Q: The target is the CbiE subunit of precorrin-6y C5,15-methyltransferase (decarboxylating) from an uncultured Porphyromonas species.
Target sequence: MPIRLLTLQALELPKRSVMWDVGFCTGSISIEAKLCFPNLDIVSFEIRQECERLMDINSHRFGAPGIETVMGDFTEIDISSFPAPDAVFIGGHGGKLREIIGKLVGVMRPGGTIVFNSVSDESRAMFEDAAREFSLNLHMERRIALDDYNPITIMKGDL
Starting binder, the first template: MTLEEAVRELLREYGLEDDPEEFEILLPLMQSMKDDEGPGVSPEDILMYFIQNFGEFFVVFSAQR

Here is the predicted structure of the unmutated complex.
Amino acid sequence: MPIRLLTLQALELPKRSVMWDVGFCTGSISIEAKLCFPNLDIVSFEIRQECERLMDINSHRFGAPGIETVMGDFTEIDISSFPAPDAVFIGGHGGKLREIIGKLVGVMRPGGTIVFNSVSDESRAMFEDAAREFSLNLHMERRIALDDYNPITIMKGDL
Amino acid sequence: MTLEEAVRELLREYGLEDDPEEFEILLPLMQSMKDDEGPGVSPEDILMYFIQNFGEFFVVFSAQR
């Protein structure tokens, strides 16, 4: 089963108006969310320039127009000009997970949620520590263990 | 396995082995994800996550399809 569908469930998209995808990579989360909820406003951030082309190719290939793509380091971008999110997925952080979460808490709508997928004890602890620092209500939504591979943990922090 | 071998395994699963463009895009993506997770994750763990999370979305530059 694709972890992507469980991640989208954790974001509670039927209730949301604006989703941000921080570190969108291939664009899979943004594109699936837009396909399922065409009226959802989506802003997707990525520092890796090759991912801009990936998002463009995939959004056309799957027919998901209207995702706003913002290239750059999320911690350095002026995010005040974009619609404030009530749902955020963090797909990549470049070691700046705490900084990203702190910035998000400063702009997110009340009652919003941050979702993060972890494949290691280290990244799980990073998210837990940041959630504690910024007073998020922490949940482990799902934990998927296959054979001897590290579990994939879908983590959620509610504002 | 090495991360390079994991990327080639991913490409092989989708019939894209020996495609240098797909490899050049995927390797840094899987490397950055492994770096984000820290020392307690193997290339195999990252491969599993890519398959489970991205599925068809990492098959991006197959112009022949």
All structures and all changes in binding discussed here come from a computer model, not from a laboratory. The first design is E37M/G55E, with one substitution in the binder's helix 2 and one in a loop. How does it fare?

A: It is predicted to bind much more weakly, so the template stays. Glu37's side chain hydrogen-bonds to the target's Ser120, Ser123 and the backbone of Val119. Met37 keeps only the packing on Val119 and its own backbone bond to Ser120. Glu55 gains a salt bridge with the target's Arg4, which evidently doesn't compensate. A likely reason is that methionine cannot replace glutamate's polar bonds.

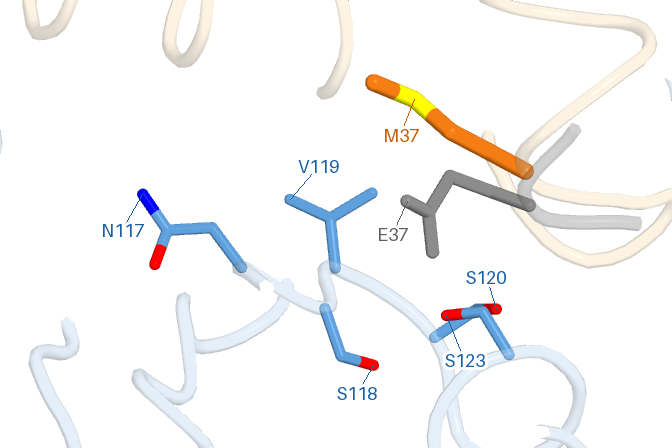
E37M, with the old side chain in gray, the new one in orange and the target's Asn117, Ser118, Val119, Ser120 and Ser123 in blue. In every panel, a dashed line is a polar contact in that particular model; the discussion ignores those that don't recur across predictions.

Q: On the same template, G40R/V41F puts two large side chains in the loop after helix 2. Gly40's backbone bonds to the target's Glu122 and Asn150, while Val41 only grazes Val119 and Asn150. What happens?

A: The design is predicted to bind much more weakly, and the template is unchanged. Neither new residue settles into a reliable modelled position, so there are no contacts to explain the result. Crowding by the added bulk is a reasonable guess.

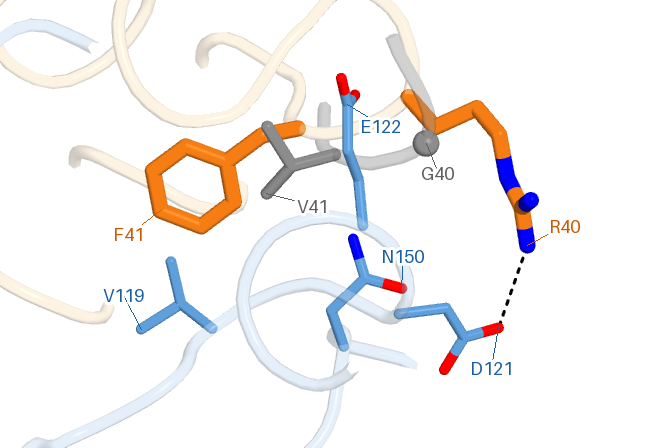
G40R and V41F, near the target's Val119, Asp121, Glu122 and Asn150.

Q: E37F/D45N returns to Glu37 and also changes Asp45 in helix 3, whose side chain bonds to both the side chain and backbone of the target's Asn150. Does it help?

A: No, much weaker binding is predicted, and the template holds. Phe37 still packs on the target's Val119 but has lost every side-chain hydrogen bond. Asn45 keeps its bond to Asn150's backbone and loses the one to its side chain. Phenylalanine's lack of polar groups probably matters, though the share due to Asn45 is unknown.

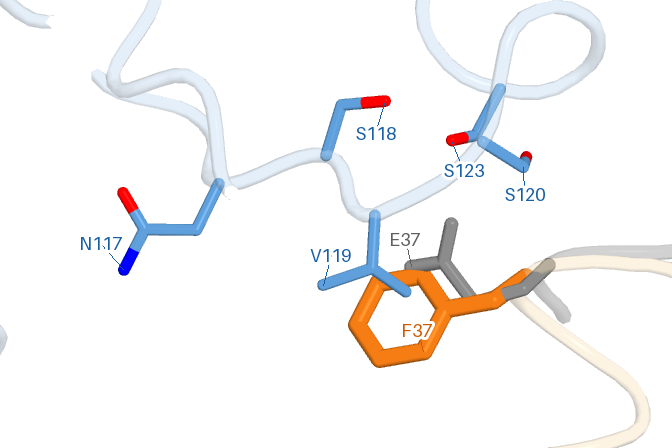
E37F, with the target's Asn117, Ser118, Val119, Ser120 and Ser123.

Q: What about L29E/G40V? Leu29, in helix 2, packs on the target's Cys25 and Arg48.

A: Again the prediction is much weaker binding, with no new template. Glu29 touches the target's Cys25 and Thr26 but forms no salt bridge with Arg48. Val40 packs on Glu122 and loses both of glycine's backbone bonds. The whole binder shifts, and Glu37 loses some of its bonds too. A charge in a greasy contact is a plausible cause, but the two substitutions can't be separated.

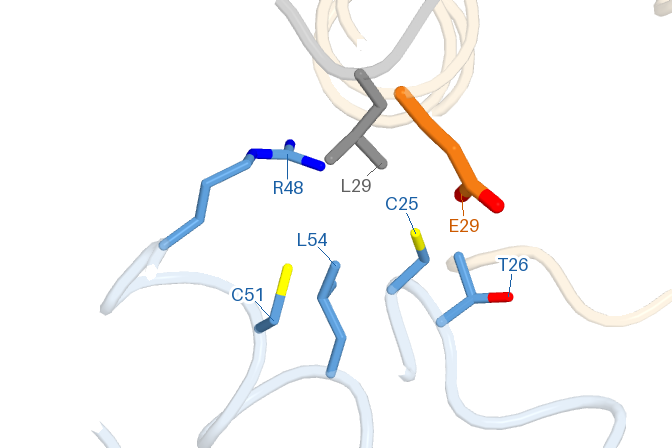
L29E, with the target's Cys25, Thr26, Arg48, Cys51 and Leu54.

Q: V41F/D45S tries Phe41 without a change at Gly40, and a small polar residue at 45. Better?

A: This design, too, is predicted to bind much more weakly than the template, which remains. Locally the contacts look good: Phe41 packs on the target's Val119 and Asn150, and Ser45 still bonds to Asn150. The visible losses are elsewhere, including Gly40's bond to Glu122 and Tyr49's to Asn117. They don't fully explain so large a drop, though losing Asp45's negative charge may contribute.

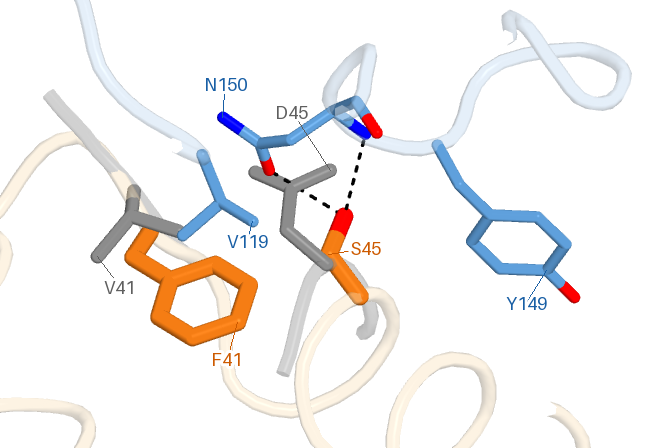
D45S and V41F, with the target's Val119, Tyr149 and Asn150.

Q: F54H/F57Y swaps two aromatic residues for more polar ones. Phe54, in helix 3, packs on the target's Cys25 and Thr26; Phe57, in the following loop, sits among Arg4, Ser28, Ile31, Asn58 and Phe62. What is the effect?

A: It is predicted to bind more tightly, and becomes the template. His54 keeps the packing and adds hydrogen bonds to the target's Thr26 and Ser28. Tyr57 keeps its surroundings and gains a bond to Glu32. Both new side chains probably help by pairing ring packing with a polar group, but they were only tested together.

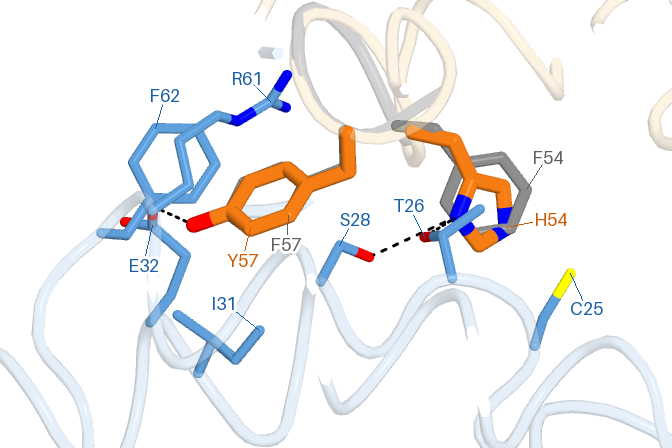
F57Y and F54H, with the target's Cys25, Thr26, Ser28, Ile31, Glu32, Arg61 and Phe62.

Q: From this new template, E37Y/Y57H puts an aromatic that can hydrogen-bond at 37 and a histidine at 57. Does either suit?

A: Together they are predicted to bind much more weakly, so the template stays. Tyr37 packs on the target's Ser118, Val119 and Ser123 and bonds to Asn117's backbone, but glutamate's side-chain bonds are gone. His57 loses the bond to Glu32 and the packing on Arg4. Either loss could matter; the design doesn't say which dominates.

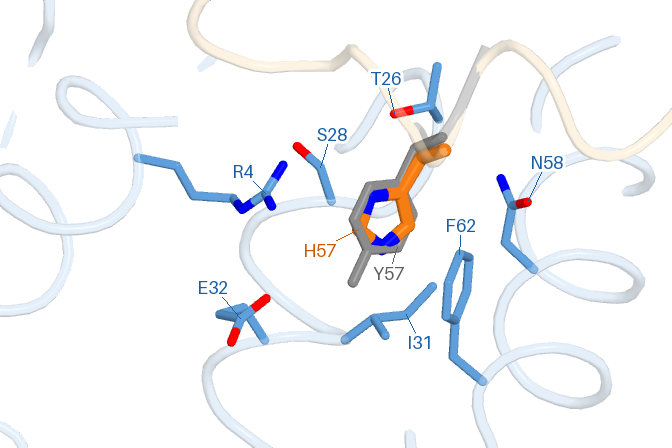
Y57H, with the target's Arg4, Thr26, Ser28, Ile31, Glu32, Asn58 and Phe62.

Q: E37D/H54N keeps the acid at 37 but shortens it, and replaces the histidine ring with a smaller amide. Is that enough?

A: Not quite: the design is predicted to bind more weakly, though the drop is less severe than with the other residues tried at 37. Asp37 still bonds to the target's Ser123 and Val119's backbone, but no longer through its side chain to Ser120. Asn54 keeps its bonds to Thr26 and Ser28 and loses the packing on Cys25. Aspartate's shorter reach may be part of the cause. The template is kept.

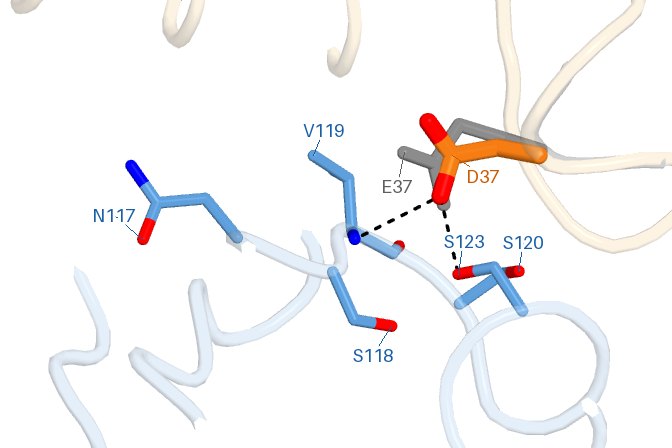
E37D, with the target's Asn117, Ser118, Val119, Ser120 and Ser123.

Q: D36T/Q64M changes Glu37's neighbor, whose side chain bonds to the backbone of the target's His93 and Gly94. Gln64, near the binder's end, merely grazes Ile57. The result?

A: Much weaker binding is predicted, and the template stands. Thr36 only packs on Gly94, and Glu37 loses its bonds to the target's backbone at Val119 and Ser120. Met64 does gain packing on Ile57. Threonine, shorter and uncharged, probably can't do aspartate's job.

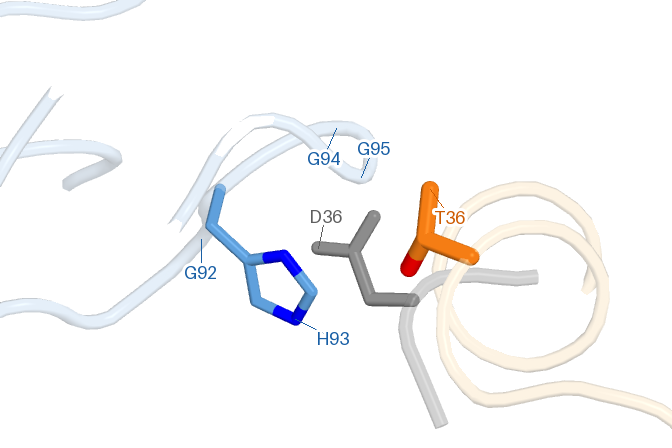
D36T, with the target's Gly92, His93, Gly94 and Gly95.

Q: L29M/V60L exchanges greasy residues for other greasy ones. Val60, in the C-terminal loop, packs on the target's Leu54 and Ile57. Any change?

A: Practically none is predicted, so the template is retained. Met29 trades contact with the target's Arg48 for Thr26 and Leu54 while staying on Cys25, and Leu60 packs just as valine did. Similar size and greasiness likely explain the tie.

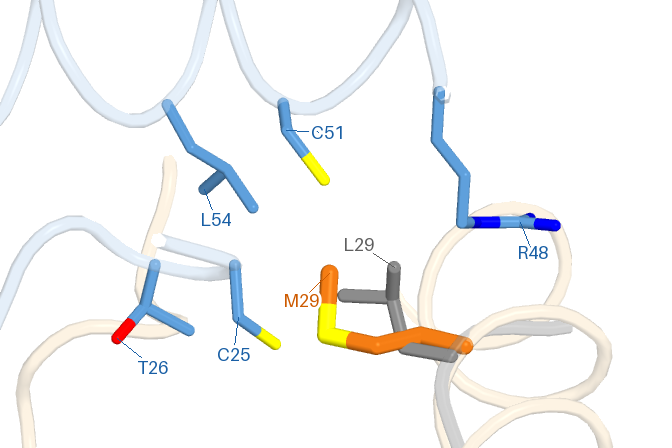
L29M, with the target's Cys25, Thr26, Arg48, Cys51 and Leu54.

Q: Q52M/Q64R tests helix 3 where it meets the target's first residues. Gln52 packs on Pro2, Ile3 and Leu146, and its backbone bonds to Met1's. What follows?

A: Predicted binding is about the same, and the template doesn't change. Met52 keeps all those contacts, while Arg64 finds no lasting one. This fits a position 52 that works here mainly through packing and its backbone.

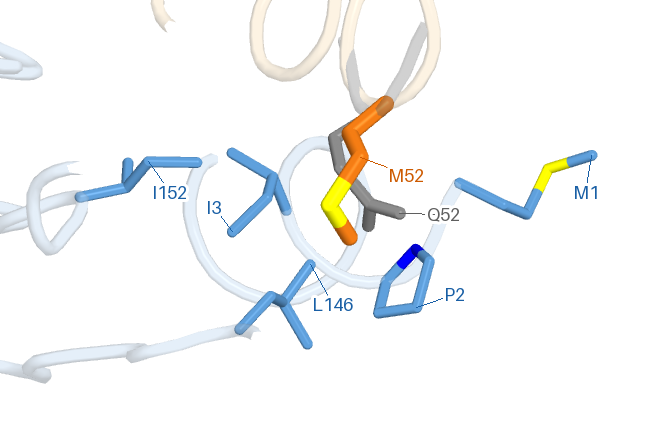
Q52M, with the target's Met1, Pro2, Ile3, Leu146 and Ile152.

Q: E13I/N53Q pairs a helix 1 residue that doesn't touch the target with Asn53 in helix 3, whose backbone bonds to the target's Arg4 and Ser28. What does the pair do?

A: It is predicted to bind more tightly, and takes over as the template. Gln53 keeps both backbone bonds, and its side chain adds a bond to Arg4's backbone and packing on Arg4 and Ile29. Glutamine's extra length probably helps it reach them. Ile13 still makes no contact, yet a contribution from it can't be excluded.

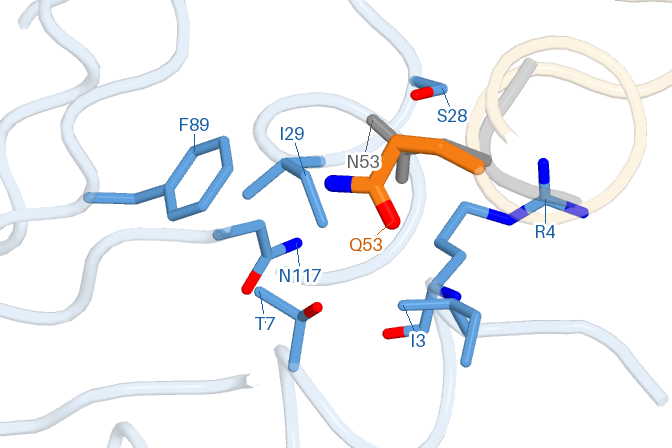
N53Q, with the target's Ile3, Arg4, Thr7, Ser28, Ile29, Phe89 and Asn117.

Q: With that template, L29A/F50I trims two greasy side chains. Leu29 now packs on the target's Cys25, Arg48 and Cys51, and Phe50, in helix 3, on Thr26. Can they be spared?

A: Apparently not both, since the design is predicted to bind more weakly. Ala29 only brushes the target's Cys25 and Arg48, and Ile50 makes no steady contact. The binder's Phe58 moves onto Cys25 and Thr26 without making up the difference. Lost bulk is the likely reason, and the template remains.

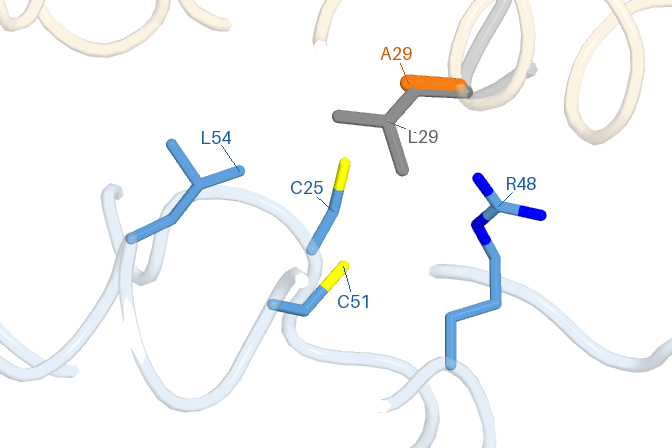
L29A, with the target's Cys25, Arg48, Cys51 and Leu54.

Q: H54F/F61M puts phenylalanine back at 54 and changes Phe61, a loop residue with no steady contact. How does that compare?

A: It is predicted to bind more weakly, leaving the template in place. Phe54 still packs on the target's Cys25 and Thr26 but loses the bonds to Thr26 and Ser28, presumably because its ring has no polar group. Met61 only grazes the target, and Gln53 loses some contacts as well.

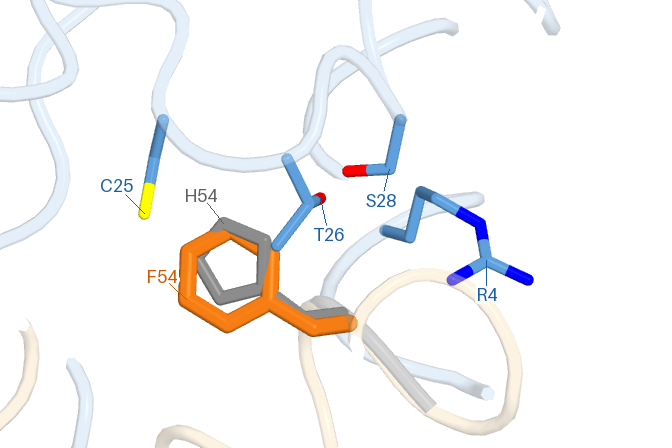
H54F, with the target's Arg4, Cys25, Thr26 and Ser28.

Q: M48F/Q52E enlarges a helix 3 residue that packs on the target's Leu146 and Tyr149, and gives position 52 a charge. Does the balance shift?

A: Hardly: predicted binding is about equal, so the template is kept. Phe48 adds packing on Ile152. Glu52 keeps its side-chain bond to Ile3's backbone but loses a backbone bond there. The small gain and loss may cancel.

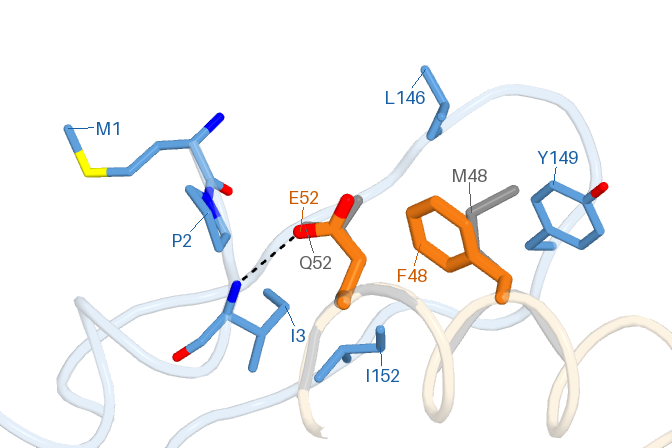
Q52E and M48F, with the target's Met1, Pro2, Ile3, Leu146, Tyr149 and Ile152.

Q: M33K/Q52E repeats Glu52, now beside a lysine in helix 2 where Met33 had no steady contact. Does the lysine find a partner?

A: It does, bonding to the backbone of the target's Asn117, yet predicted binding is again level with the template, which stays. Glu52 keeps its hydrogen bonds to Ile3 and Arg4. Meanwhile Tyr49 loses its contacts with Asn117, which may offset the lysine's gain.

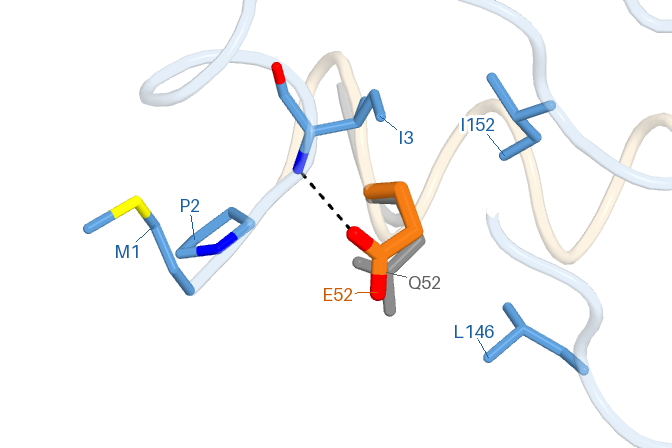
Q52E, with the target's Met1, Pro2, Ile3, Leu146 and Ile152.

Q: G40S/F61A tries the smallest step yet away from Gly40, and shortens Phe61. Is it tolerated?

A: Yes, with no real change in predicted binding, and the template carries through. Ser40 loses glycine's backbone bonds to Glu122 and Asn150 but makes a side-chain bond to Glu122, which may compensate. Ala61, like Phe61, has no steady contact.

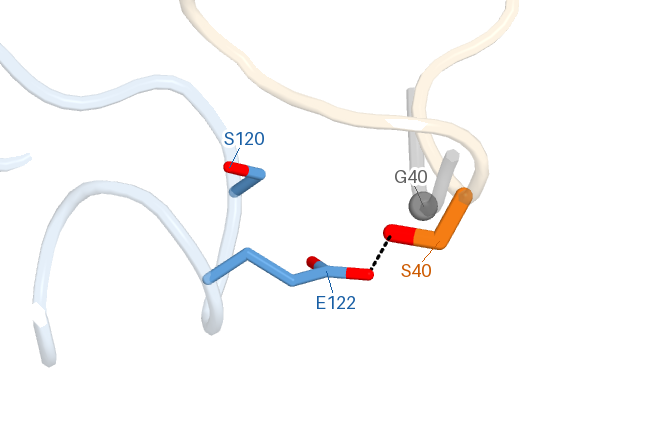
G40S, with the target's Ser120 and Glu122.

Q: Which design is the overall best, then, and what does this target want from a binder?

A: The best is the template from E13I/N53Q, which also carries F54H/F57Y. It is predicted to bind far more tightly than the starting binder.
Best design: MTLEEAVRELLRIYGLEDDPEEFEILLPLMQSMKDDEGPGVSPEDILMYFIQQHGEYFVVFSAQR

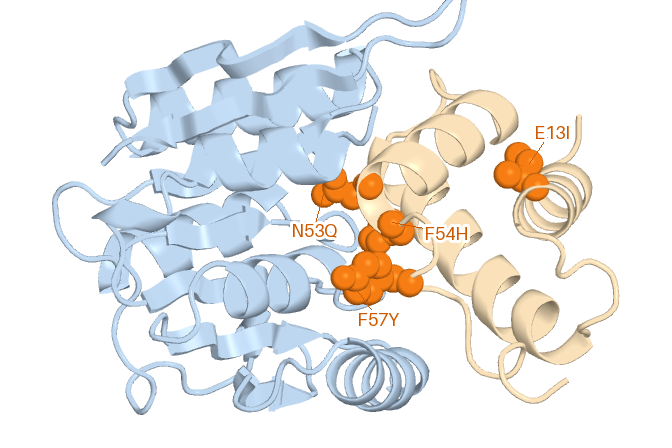
The whole complex, with the target in pale blue, the binder in pale orange and the side chains that differ from the start as orange spheres.

The predictions favor acids at the end of helix 2. Glu37 outdoes Met, Phe, Tyr and even Asp, and Asp36 outdoes Thr, though every test carried a second substitution. Asp45 also looks worth keeping, with the same doubt. Position 29 wants a greasy side chain of some length: Leu and Met are level, while the designs with Ala or Glu fall behind.

Where the binder meets the target's Arg4, Thr26, Ser28 and Glu32, side chains that both pack and hydrogen-bond are favored: Gln53, His54 and Tyr57. Histidine at 54 has the firmest support, since the design that gains it improves and the one that reverts it to Phe declines. Position 40 should stay small, as Gly or Ser. Position 52 is forgiving, accepting Gln, Met or Glu.

What to avoid is greasy replacements for the bonding acids, a charge at 29, and bulk at 40. A new contact at the edge, such as Glu55's salt bridge, is no substitute for the core bonds.